# Side-chain swaps in a minibinder against an N-acetyltransferase

The target, an N-acetyltransferase from Ideonella dechloratans, possibly one domain of it: MSESTEPVIVHNAAASRFETKVNGLLCVASYHLHNGVMDMVHTGVPPALEGRGIAGRLVAAALDHARAQGLKVRPSCSYVAVYMRRHPDTLDLQTR

The starting binder, a three-helix design of 82 residues: GEHDTLEELKREIFALVDRFMELMELMRERLGLSKEGYRALDRRLDQILDIFANMTTENARRAKAMLEENIRIMERILRENQ

Predicted starting complex, target first:
Amino acid sequence: MSESTEPVIVHNAAASRFETKVNGLLCVASYHLHNGVMDMVHTGVPPALEGRGIAGRLVAAALDHARAQGLKVRPSCSYVAVYMRRHPDTLDLQTR
Amino acid sequence: GEHDTLEELKREIFALVDRFMELMELMRERLGLSKEGYRALDRRLDQILDIFANMTTENARRAKAMLEENIRIMERILRENQ
Repeated sequence: MSESTEPVIVHNAAASRFETKVNGLLCVASYHLHNGVMDMVHTGVPPALEGRGIAGRLVAAALDHARAQGLKVRPSCSYVAVYMRRHPDTLDLQTR
Repeated sequence: GEHDTLEELKREIFALVDRFMELMELMRERLGLSKEGYRALDRRLDQILDIFANMTTENARRAKAMLEENIRIMERILRENQ
């Protein structure tokens, strides 16, 4: 086990979220999975960790997972909606 | 109300993100922005939006102000370099 310069993103399927811990603080991108749709409902980054791009990494991991699993993504969380708009190659995953 | 204010800020942020991305592309096309320069602007945008990930009115106002300031700078650079 060694320290990484980048956060390790973990898919916690039991808790329906992608997560990472940085300096003991939990950062998340949470979803509800229903009928082949990953409904991404919440992103959370503690204020002490803002500005490091952590939310973007969490969302990227979630979208990679959705693509690998043949899922569609509903961006109920506004951060995810903005993220997908910024990354047009992810728009094929988007659903209502 | 307060929730109406946040929803308005979200709409403004979406529009500002669209404009920021448009300006990044204009700088690439018209000013010959290097790959490194483009990545730096993308990282800047990512850092600003990370503040927005914590969906409060205060953070949305902060993110909006930072987007506006960066857009003004990019517009000035494009104007001053033809």

One side of the target site comprises Thr43 to Val45 and a glycine-rich loop, Glu50 to Gly53, that leads into a helix at Ile54. The other is a helix following Cys77, which presents Ser78, Tyr79, Ala81, Val82, Arg85 and Arg86.

All structures and binding outcomes here are computed predictions, not assay results. Each step makes two swaps in the incumbent, the best binder so far.

## Step 1: Met21His and Asp50Asn

Binder Met21 rests against target Arg86, while binder Asp50 hydrogen-bonds to the target backbone from Gly51 to Ala55. Predicted affinity falls sharply, and the starting design stays. No reliable binding pose emerges. Asparagine keeps the shape of aspartate but lacks the charge that suits backbone NH groups, a plausible cause, though His21 may contribute.

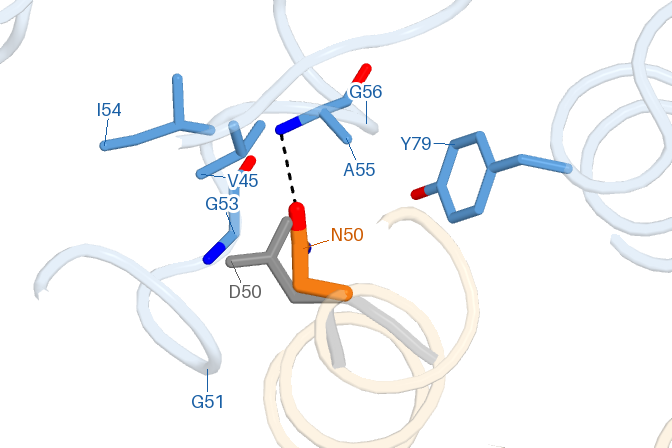
Asp50Asn near target Gly51, Gly53, Ile54 and Ala55, with the old side chain gray, the new one orange and target residues blue. In every panel, a dashed line is a polar contact in that particular model; the text goes by what most predictions agree on, which may be fewer bonds.

## Step 2: Asp46Glu and Asp50Trp

Binder Asp46 forms a salt bridge with target Arg86, and Asp50 holds the glycine-rich loop. The pair is predicted to destabilize the complex severely and is dropped. The model cannot place this binder with confidence, probably because a bulky indole cannot stand in for a small carboxylate.

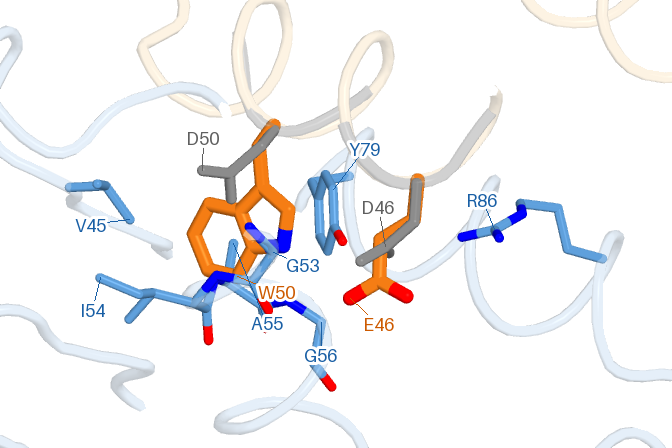
Asp50Trp and Asp46Glu, overlaid on the earlier pose near target Gly53, Tyr79 and Arg86.

## Step 3: Glu2Pro and Leu26Met

Both positions lie in the binder's first helix, with no lasting target contact. Predicted affinity is essentially unchanged, so the incumbent stays. Neither new residue engages the target, which likely explains the indifference.

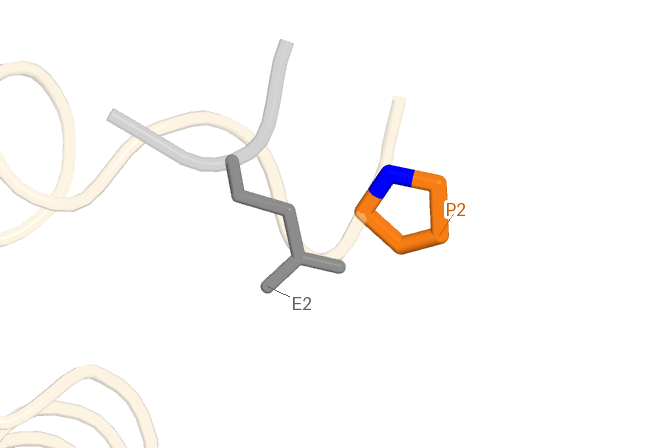
Glu2Pro, with the old binder overlaid on the new pose and no target residue near enough to draw.

## Step 4: Asp18Glu and Leu45Met

Asp18, in the binder's first helix, pairs with target Arg85; Leu45, in its second, leans on target Arg86. The variant is predicted to bind more tightly and becomes the incumbent. Glu18 keeps the salt bridge, and Met45 keeps the packing. Longer, more flexible side chains may meet the arginines more comfortably, but neither swap can be credited alone.

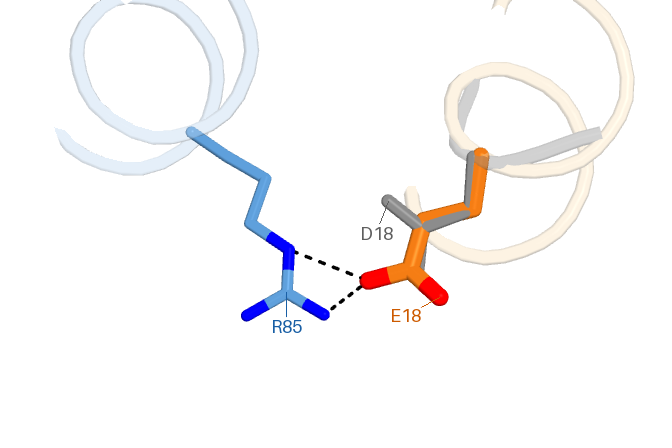
Asp18Glu beside target Arg85.

## Step 5: Asn54Ser and Met55Asp

In the loop after the binder's second helix, Asn54 hydrogen-bonds to target Glu50 and the backbone of Val45, while Met55 lies against target Cys77, Ser78 and Tyr79. Predicted affinity holds about level, and neither swap is kept. Ser54 only grazes the target and Asp55 makes no steady contact. New packing by binder Leu49 on target Tyr79 and binder Ala53 on target Thr43 may compensate.

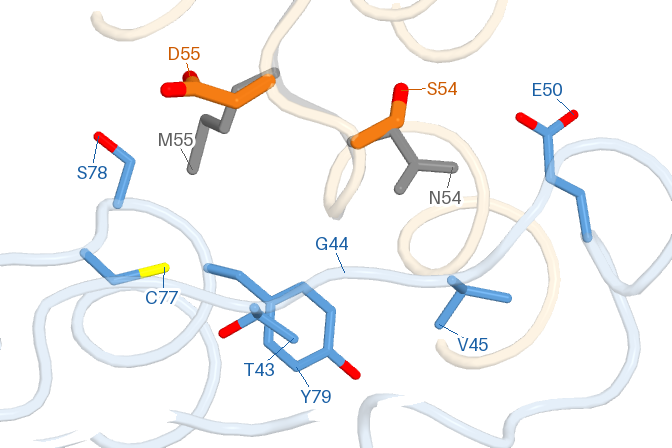
Asn54Ser and Met55Asp near target Val45, Glu50, Ser78 and Tyr79.

## Step 6: Asp42Thr and Gln47Gly

In the binder's second helix, Asp42 makes a salt bridge and a backbone hydrogen bond with target Arg86, and Gln47 touches target Gly51. This variant is predicted to bind far more weakly and is set aside. Both replacements hardly reach the target, and binder Phe52 and Met55 lose contact with target Tyr79. The missing charge and a helix loosened by glycine are both plausible causes.

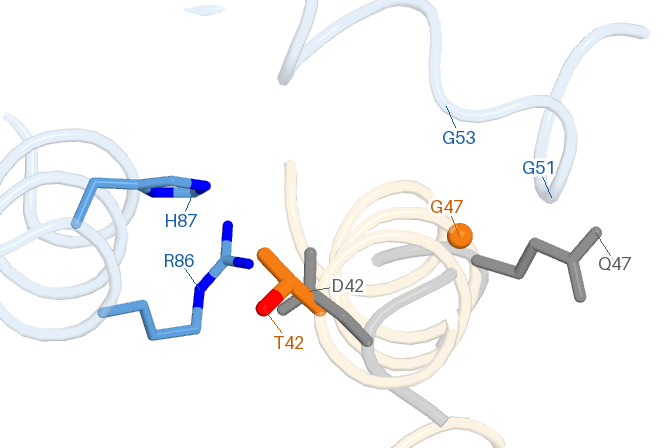
Asp42Thr and Gln47Gly near target Arg86, Gly51 and Gly53.

## Step 7: Phe52Lys and Asn54His

Binder Phe52 covers target Ser78 and Tyr79, and Asn54 bonds to target Val45 and Glu50. Predicted affinity falls steeply, leaving the incumbent in place. No dependable pose is found. Lysine is likely a poor substitute for an aromatic ring here, and histidine may crowd a spot that tolerates serine.

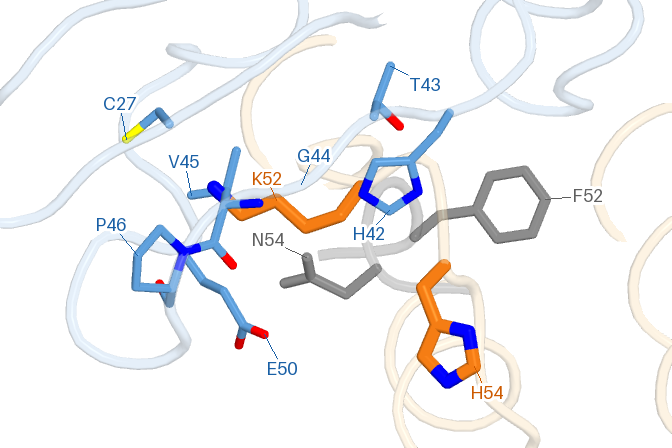
Asn54His and Phe52Lys, overlaid on the earlier pose near target Thr43, Val45 and Glu50.

## Step 8: Lys10Arg and Arg62Ala

Binder Lys10 touches target Ser78, while Arg62, in the binder's third helix, forms a salt bridge with target Glu50. The swaps are predicted to destabilize the complex greatly and are discarded. The pose becomes uncertain. Alanine cannot pair with glutamate, which suggests a cause, although the bulkier Arg10 may also interfere.

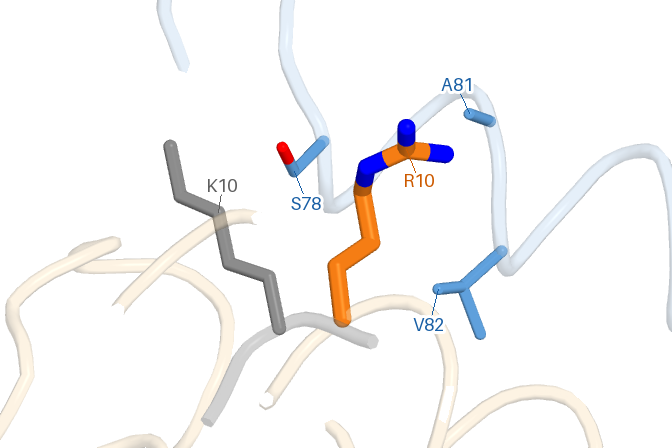
Lys10Arg near target Ser78, Ala81 and Val82.

## Step 9: Tyr38Gln and Asp42Pro

Binder Tyr38 has no steady target contact, whereas Asp42, a turn along the helix, holds target Arg86. Predicted affinity falls far below the incumbent's, and both swaps are rejected. The model settles on no trustworthy pose. Proline removes the charge, as threonine did, and probably distorts the helix too.

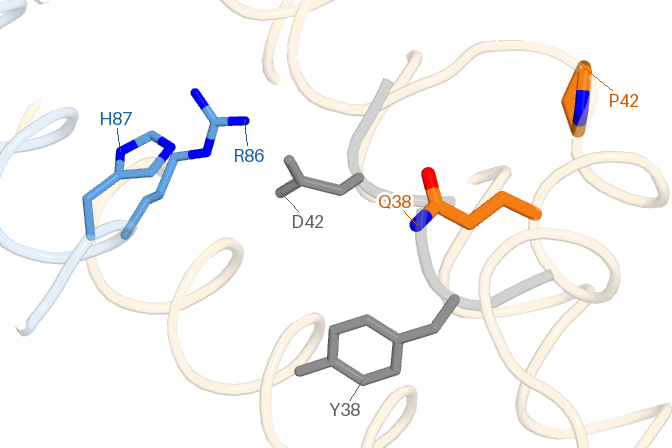
Asp42Pro and Tyr38Gln, overlaid on the earlier pose near target Arg86 and His87.

## Step 10: Asp46Glu and Asn54Lys

Binder Asp46 pairs with target Arg86, and Asn54 bonds to target Val45 and Glu50. The variant is predicted to bind much more weakly and is not retained. Glu46 preserves the salt bridge and adds contact with target Gly53, but Lys54 loses the hydrogen bonds, and binder Phe52 and Met55 slip off target Tyr79. Since serine also gave up those bonds without a net penalty, extra length at either position may be the problem.

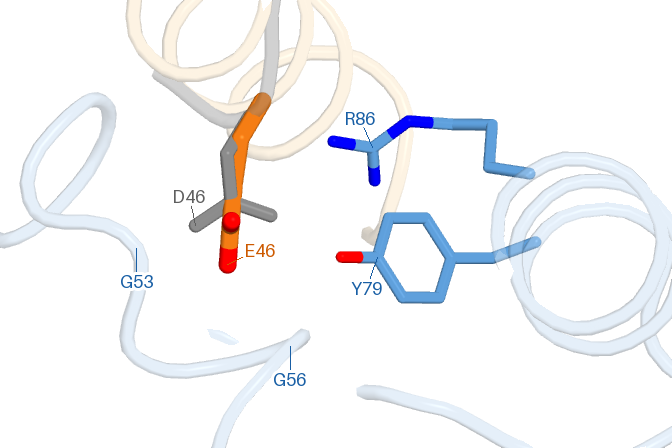
Asp46Glu near target Gly53, Tyr79 and Arg86.

## Step 11: Asp46Trp and Asp50Leu

These binder aspartates engage target Arg86 and the glycine-rich loop, respectively. Replacing both is predicted to destabilize the complex severely, so the incumbent stands. No credible pose results, presumably because neither hydrophobic side chain can form a salt bridge or accept backbone hydrogen bonds.

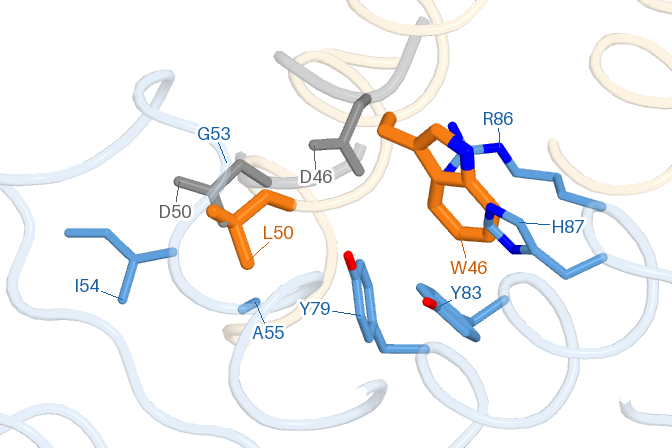
Asp50Leu and Asp46Trp, overlaid on the earlier pose near target Gly53, Ala55, Tyr79 and Arg86.

## Step 12: Lys10Leu and Phe52Ser

Binder Lys10 and Phe52 both touch target Ser78, and Phe52 also meets Tyr79. Predicted affinity falls heavily, and the pair is abandoned. The binder's placement is again unresolved. As in step 7, losing the aromatic ring is a likely cause, though Leu10 may share the blame.

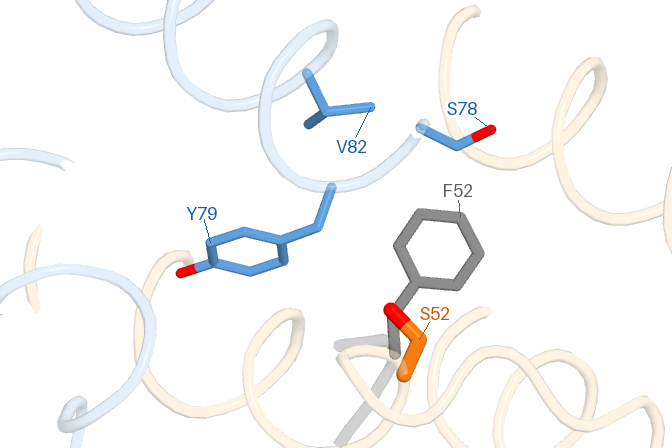
Phe52Ser near target Ser78, Tyr79 and Val82.

## Step 13: Leu49Gly and Met55Glu

Leu49, in the binder's second helix, sits against target Val82 and Arg86; Met55 lies along target Cys77 to Tyr79. Predicted affinity rises sharply, giving a new incumbent. Glu55 hydrogen-bonds to the side chain of target Ser78 and the backbone of Ser78 and Tyr79, while Gly49 only brushes the target. Binder Asn54 and Asn59 give up their bonds to target Glu50.

Glutamate appears to cap the start of the target helix, which the shorter Asp55 did not manage in step 5. Removing leucine may also let the binder settle closer, and the two effects cannot be separated.

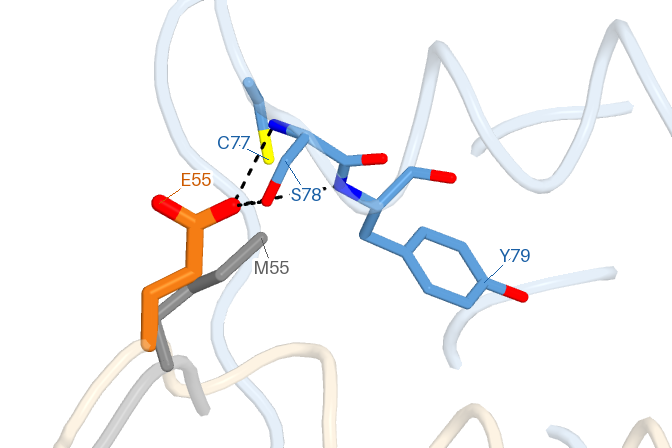
Met55Glu beside target Cys77, Ser78 and Tyr79.

## Step 14: Thr5Glu and Ile51Val

Binder Thr5 has no lasting target contact, and Ile51 rests on target Glu50. The swaps are predicted to stabilize the complex, and both are carried forward. Glu5 stays clear of the target and Val51 still meets Glu50, so the contacts do not explain the gain.

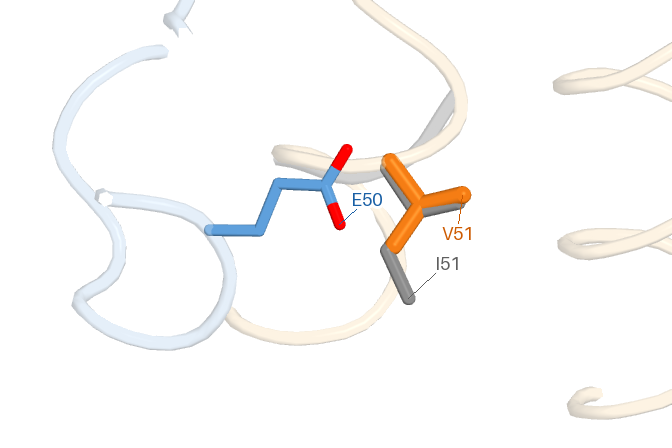
Ile51Val beside target Glu50.

## Step 15: Glu55Ile and Arg62Ile

Binder Glu55 hydrogen-bonds to target Ser78, and Arg62 pairs with target Glu50. The variant is predicted to bind far more weakly and is dropped. Neither isoleucine holds a steady contact, and binder Ala53 loses its backbone bond to target Thr43. Removing polar anchors on both sides of the site probably accounts for the loss.

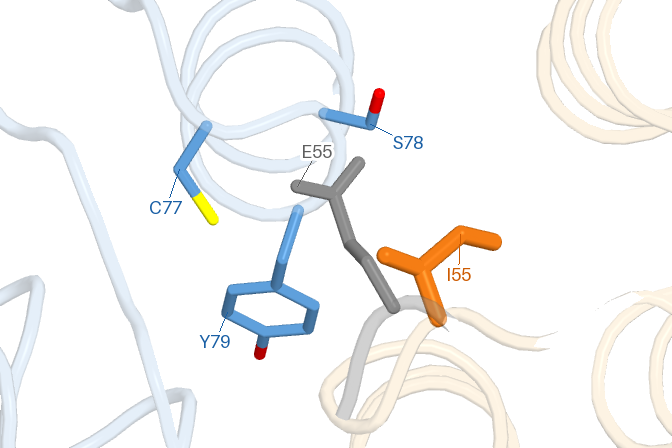
Glu55Ile near target Cys77, Ser78 and Tyr79.

## Step 16: Gln47Leu and Ala53Trp

Binder Gln47 touches target Gly51, while Ala53 tucks against target Tyr79 and bonds through its backbone to Thr43. Predicted affinity falls steeply, and the incumbent remains. The variant has no well-defined pose. Tryptophan is probably too large for the space alanine fills, although Leu47 is not tested alone.

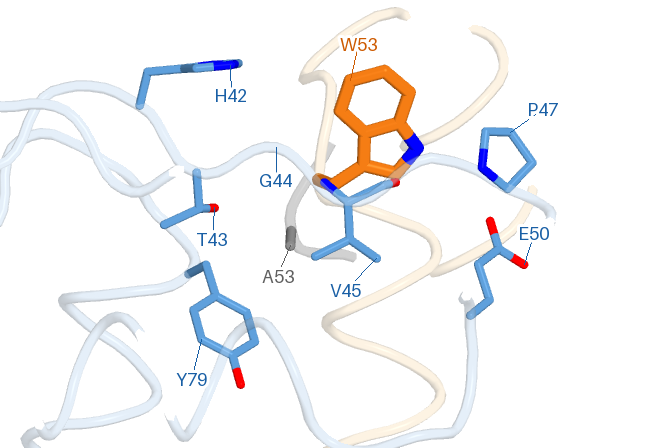
Ala53Trp, near target Thr43, Val45 and Tyr79.

## Step 17: Glu18Ala and Val51Ile

Binder Glu18 forms a salt bridge with target Arg85, and Val51 rests on target Glu50. The pair is predicted to destabilize the complex substantially and is rejected. Ala18 scarcely reaches Arg85, Ile51 still touches Glu50, and binder Asp50 and Asn54 stop packing against target Val45. The lost salt bridge is a likely cause, perhaps compounded by undoing the valine swap.

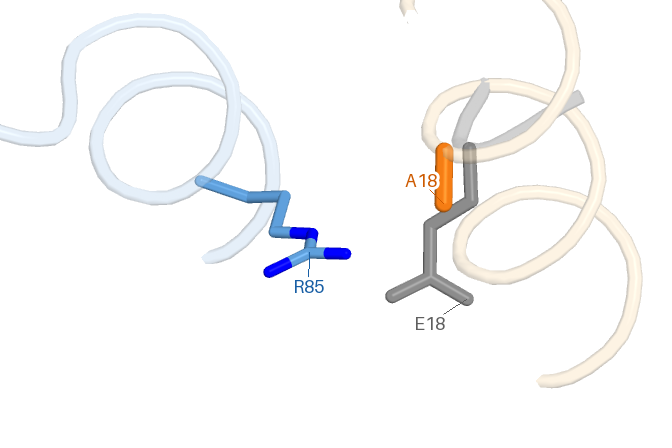
Glu18Ala beside target Arg85.

## The resulting design

The best binder is the incumbent from step 14: GEHDELEELKREIFALVERFMELMELMRERLGLSKEGYRALDRRMDQIGDVFANETTENARRAKAMLEENIRIMERILRENQ

It carries Thr5Glu, Asp18Glu, Leu45Met, Leu49Gly, Ile51Val and Met55Glu. It is predicted to bind far more tightly than the start, with a confidently modelled interface.

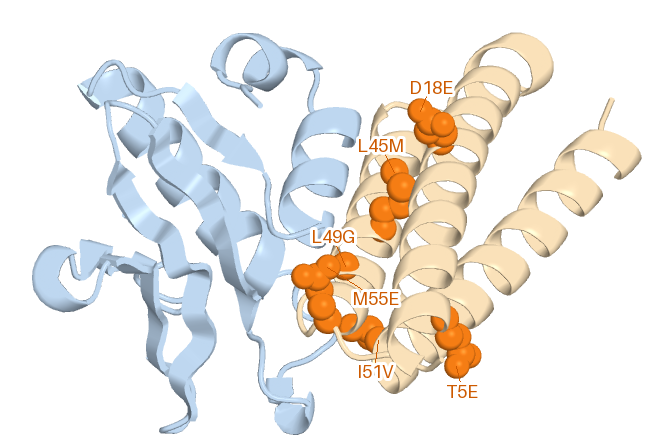
The final complex, with the target pale blue, the binder pale orange and side chains that differ from the start as orange spheres.

## What this target wants from a binder

Because the swaps come in pairs, preferences at single positions are inferences. The predictions favor carboxylates that meet the target's backbone: binder Asp50 at the glycine-rich loop, where every replacement accompanies a large predicted loss, and Glu55 at target Ser78. They also favor charge pairing, with binder Glu18 opposite target Arg85, Asp42 and Asp46 opposite target Arg86, and Arg62 opposite target Glu50.

Among these anchors, the favored binder has aromatic Phe52 on target Tyr79, small residues at 49 and 53, valine at 51, a compact polar residue at 54, and Lys10 and Gln47 retained. Binder Met21 and Met45 rest against target Arg86, and Phe14 and Val17, neither of them varied, cover target Val82.

The predictions argue against neutralizing the charged anchors, adding bulk at binder positions 46, 50, 53 or 54, removing the ring at 52, or placing proline at 42.